# Editing a nanobody against a bacterial fibronectin type III domain

An aspartate sits on a short helix of the target, between an isoleucine and a second aspartate. The target is a bacterial fibronectin type III domain-containing protein, possibly just one domain of it, and the binder is a nanobody. Every structure and outcome here is a computer prediction, with nothing measured.

Target sequence: MTRLNLITLAAMANAPAPPKGVTIEGAVTPNTTLKWQAQSGAAAYRVWWRSTTAPQWQHSRWVAADAMPANQLTLSNIVIDDWFFGVSAVSADGYESPVVFPGDPGSF

Starting nanobody: QVQLVESGGALVQPGGSLRLSCAASGFTVRDNNMRWYRQAPGKEREWVAGMSRGDGRTSYEDSVKGRFTISRDDARNTVYLQMNSLKPEDTAVYYCNVSYGSDYWGQGTQVTVSS

Numbering runs sequentially along each chain, without an antibody scheme. Each design is made from the best so far, the current lead, and compared with it. The starting nanobody has no reliable pose, so its contacts are unknown.

## 1. R35I

What happens when the binder's CDR1 trades a long, charged arginine for a branched hydrocarbon? Computed binding goes down. The pose stays uncertain, so no contact explains the drop.

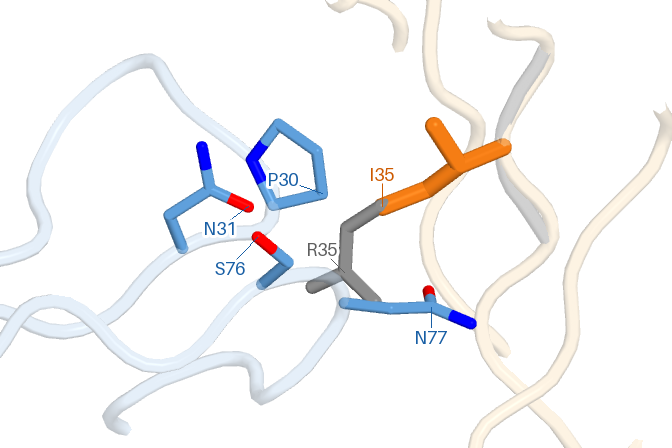
R35I near target P30, N31, S76 and N77, with the old binder laid onto the new pose, the old side chain gray, the new one orange and target residues blue. In every panel, a dashed line is a polar contact in that particular model; the description keeps to bonds found in a majority of the models.

## 2. N33K/D103N

How does the binder fare with more positive charge, from a lysine added in CDR1 and an acid removed from CDR3? The pair lowers computed binding. No dependable pose emerges, and the two effects cannot be separated.

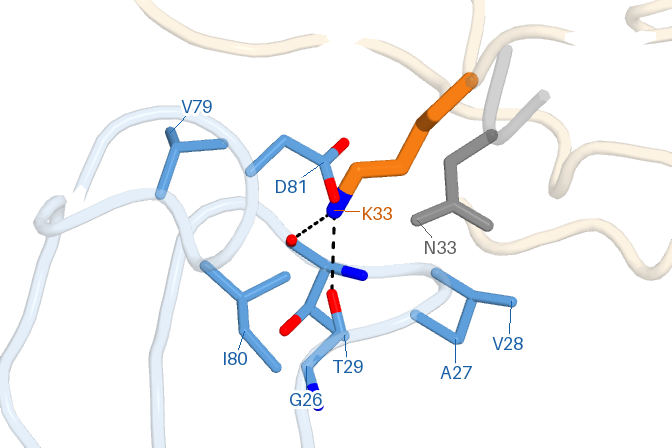
N33K with target G26 to T29 and V79 to D81.

## 3. N33A

What if binder N33 alone shrinks to alanine? Computed binding falls. The placement remains unresolved, although the loss suggests that the asparagine's amide may be useful.

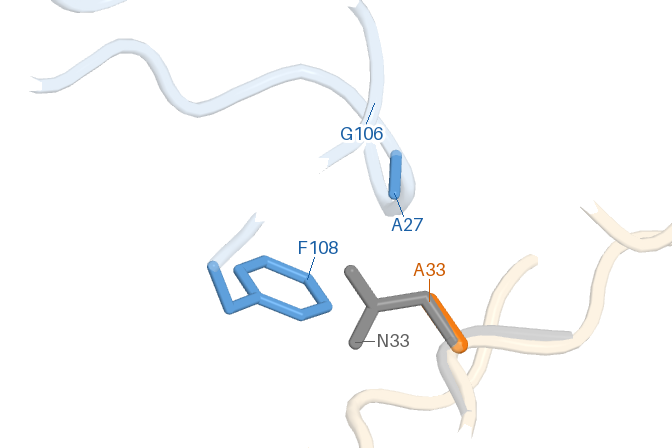
N33A with target A27, G106 and F108, the old binder laid onto the new pose.

## 4. R35L/S59M

Do hydrophobic side chains suit binder positions 35 in CDR1 and 59 in CDR2? Together they bring computed binding down. The model still cannot place the binder, leaving the cause open.

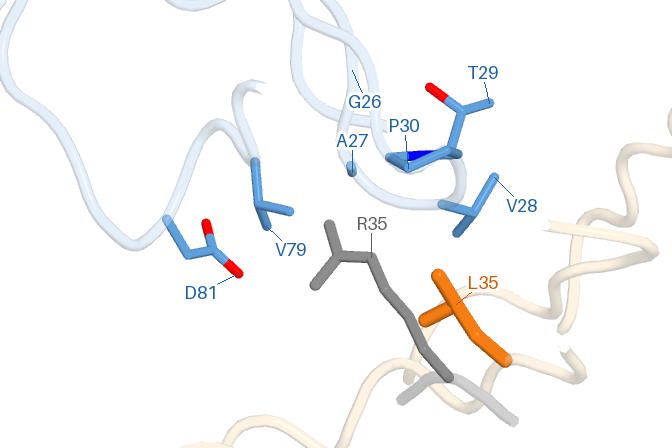
R35L with target G26 to P30, V79 and D81.

## 5. S59H

What does a histidine ring do in place of the binder's small S59? Down goes computed binding, with no trustworthy contacts to say why.

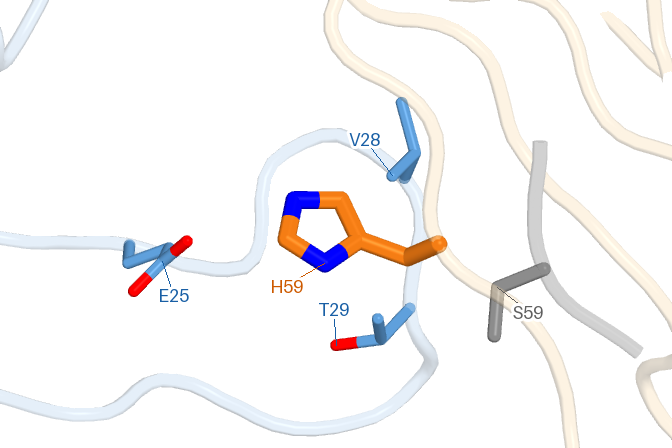
S59H with target E25, V28 and T29.

## 6. S59M

How does flexible methionine do at 59 without an accompanying edit? Computed binding drops and the pose stays unsettled. Methionine is therefore unfavorable even with R35 intact.

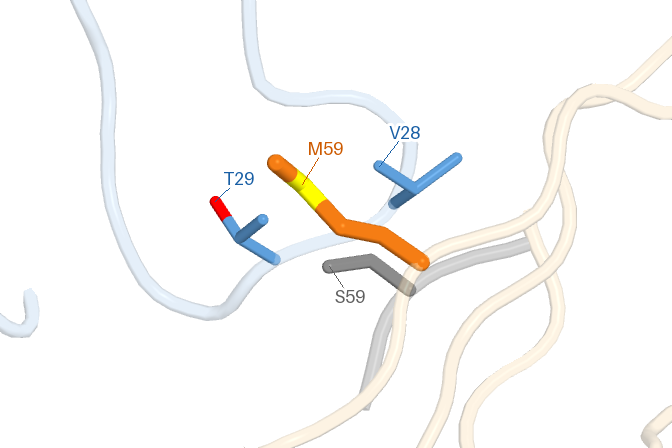
S59M with target V28 and T29.

## 7. S59G

And if binder position 59 has no side chain at all? Computed binding goes up sharply, and S59G becomes the current lead. A credible pose appears, with G59 brushing target V28. Since histidine and methionine both lose to serine, room near V28 may be scarce, or the backbone may need glycine's freedom.

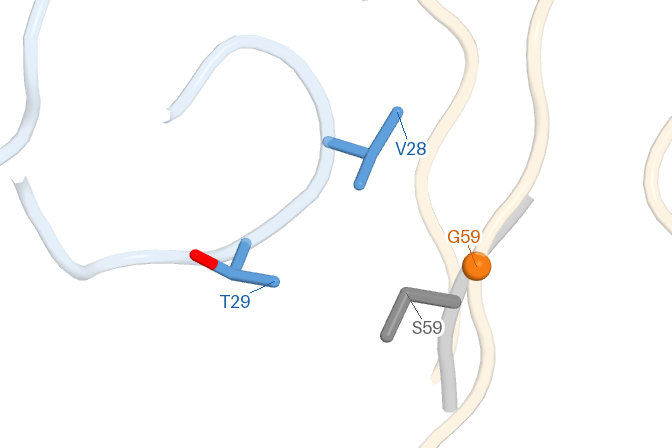
S59G with target V28 and T29.

## 8. S52R

The binder's S52, in CDR2, lightly touches target A27 and V28. What does arginine do here? Computed binding plunges, and the pose becomes unreliable. A long, charged side chain probably fits poorly against these small nonpolar residues.

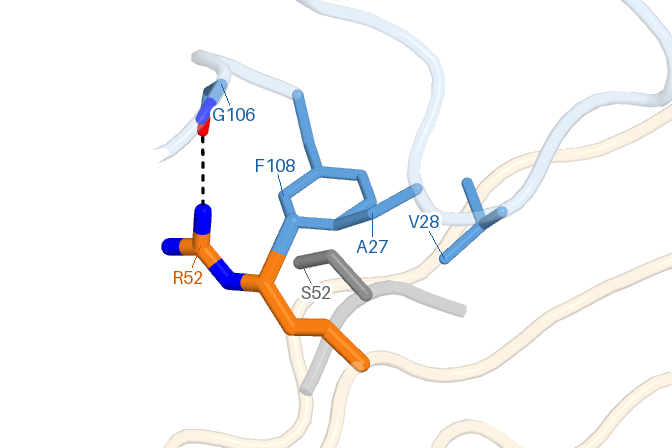
S52R with target A27, V28, G106 and F108.

## 9. G50Q

Binder G50, also in CDR2, grazes target V28. How does glutamine compare? The result is a large fall in computed binding, with no settled pose. The added side chain may take up space that the target's loop needs.

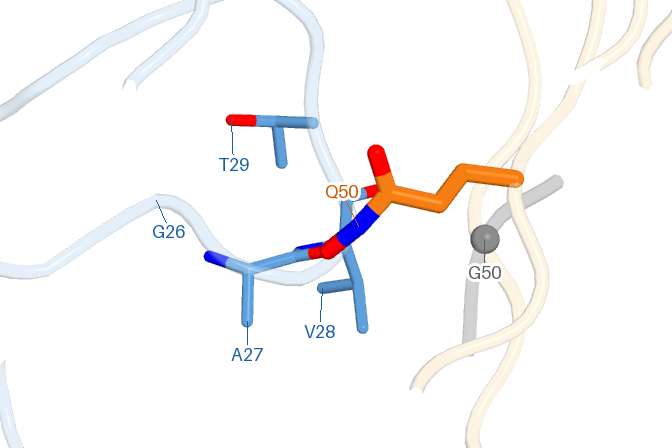
G50Q with target G26, A27, V28 and T29.

## 10. R57K/G59L

In CDR2, binder R57 skims target A27, V28 and F108, while G59 lies by V28. What follows from lysine and leucine in their places? Computed binding goes down steeply, and the pose dissolves. Crowding by leucine would fit the other results at 59, but R57K may contribute.

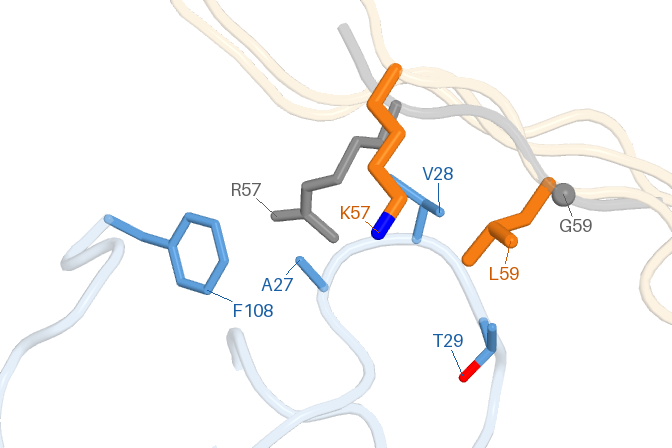
R57K/G59L with target A27, V28, T29 and F108.

## 11. R35T/S52N

Binder R35 hydrogen-bonds to the backbone of target G26, A27 and T29 and forms a salt bridge with D81, while S52 borders A27 and V28. How do threonine and asparagine serve instead? Computed binding drops a long way, leaving no dependable pose. Threonine lacks arginine's reach and charge, a plausible cause given that every replacement of R35 accompanies a loss. Asparagine could also crowd position 52.

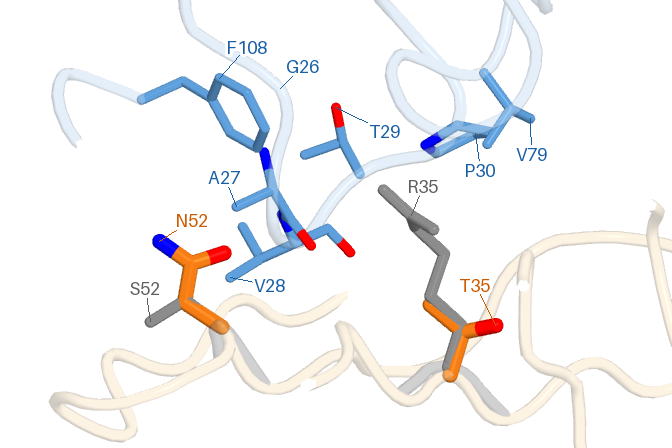
R35T/S52N with target G26 to P30, V79 and F108, the variant laid onto the earlier design's pose.

## 12. Y100D

The binder's Y100, in CDR3, makes no consistent contact with the target. What does an aspartate change? Computed binding rises, and Y100D joins S59G in the current lead.

D100 itself only grazes target D81 and D82, whose charge it shares. However, the backbone of binder G101 now hydrogen-bonds to D81's backbone and to D82. Binder R57 gains a salt bridge with target E25, while S99 loses its hydrogen bond to D82. The benefit seems indirect, perhaps because CDR3 settles differently without the ring.

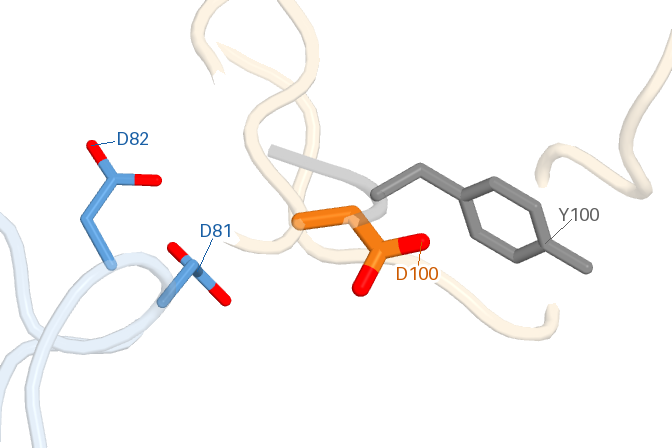
Y100D with target D81 and D82.

## 13. R53L/D103H

Binder R53, in CDR2, just reaches target F108, and D103 sits near the like-charged target D82. What comes of leucine and histidine here? Computed binding goes down.

L53 has no lasting contact. H103 rests against target V79 and hydrogen-bonds to D82, and S99 regains its bond to D82, but G101 loses its backbone bonds to D81 and D82. That loss may outweigh the gains, though neither edit is tested alone.

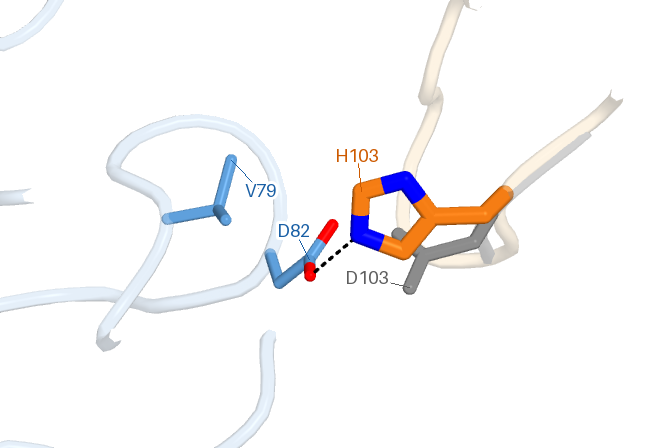
D103H with target V79 and D82.

## 14. G101A

Binder G101 uses its backbone to bond with target D81 and D82. What difference does a methyl group make? It lowers computed binding. A101 keeps only a faint contact with D82. Binder R35 now leans on target V28 and D103 no longer lies close to D82, yet these changes do not compensate. Glycine probably allows the backbone shape that those hydrogen bonds require.

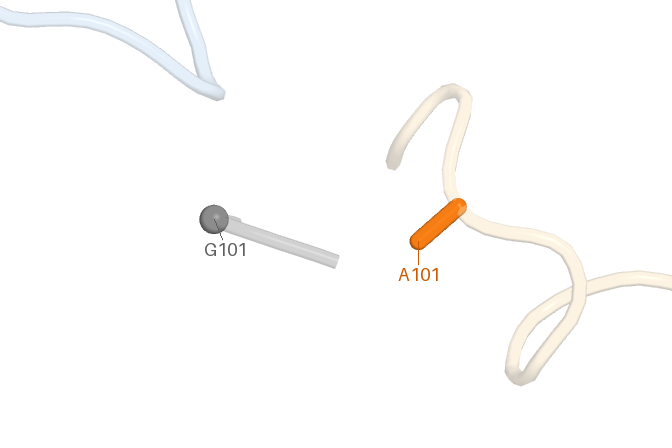
G101A, with the old binder laid onto the new pose and no target residue close enough to draw.

## 15. G50D

Binder G50 lies lightly against target V28. How does aspartate, shorter than glutamine and charged, fare there? Computed binding falls heavily, and the model loses the pose. With both replacements so costly, lack of room is the simplest inference.

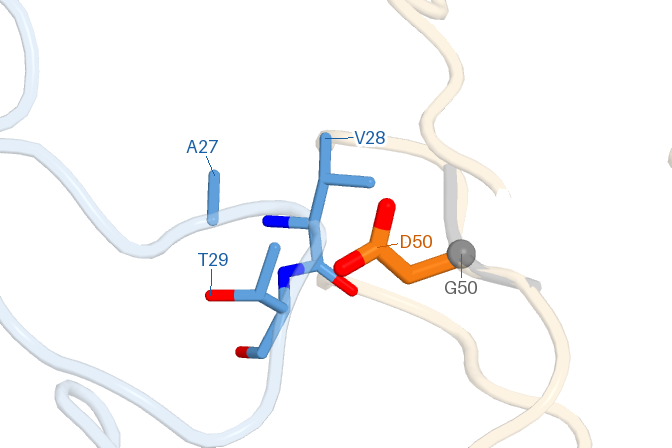
G50D with target A27, V28 and T29, the variant laid onto the earlier design's pose.

## 16. T58S/D103P

Binder T58, in CDR2, brushes target V28, and D103 lies near the negative charge of D82. What do serine and proline bring? Computed binding goes up, and both edits enter the current lead.

S58 still brushes V28, and P103 touches D82 lightly. Binder S99 and the backbone of D100 gain hydrogen bonds to D82, while R57 loses its salt bridge with E25. Proline may relieve repulsion and steady CDR3 while sparing G101's bonds, but the credit cannot be divided between the edits.

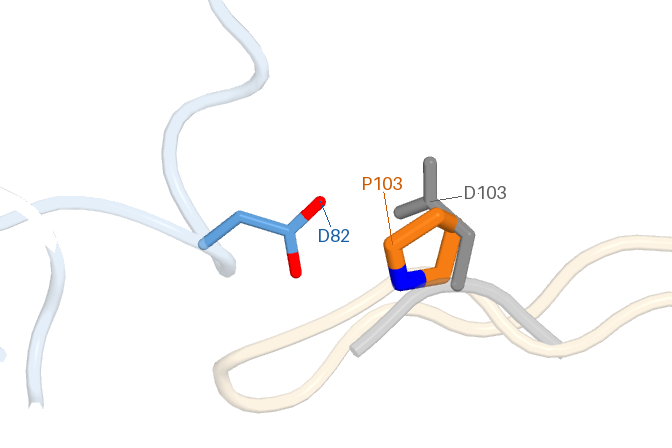
D103P with target D82.

## What the target wants

The best design overall is T58S/S59G/Y100D/D103P, with computed binding far above the start and a confidently predicted interface.

Final nanobody: QVQLVESGGALVQPGGSLRLSCAASGFTVRDNNMRWYRQAPGKEREWVAGMSRGDGRSGYEDSVKGRFTISRDDARNTVYLQMNSLKPEDTAVYYCNVSDGSPYWGQGTQVTVSS

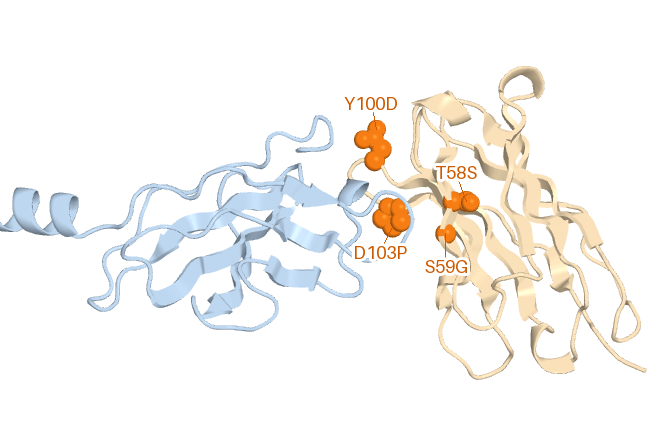
The final complex, with the target pale blue, the binder pale orange and side chains that differ from the start as orange spheres.

The predictions favor a binder that holds both the target's G26 to P30 loop and its acidic helix. Arginine at binder position 35 links them, hydrogen-bonding to the loop's backbone and pairing with D81. N33 supplies an amide for D81 and rests against A27. Framework W47, never varied, lays its ring against target V28, T29 and P30 and bonds to V28's backbone.

Beside target V28, the predictions favor small binder residues: glycine at 50 and 59, and serine at 52. Target D82 takes hydrogen bonds from binder S99 and the backbone of D100 to S102, an arrangement that does best with aspartate rather than tyrosine at 100, glycine at 101 and, tentatively, proline at 103. They argue against replacing R35 or N33, adding bulk beside V28, or giving position 101 a side chain.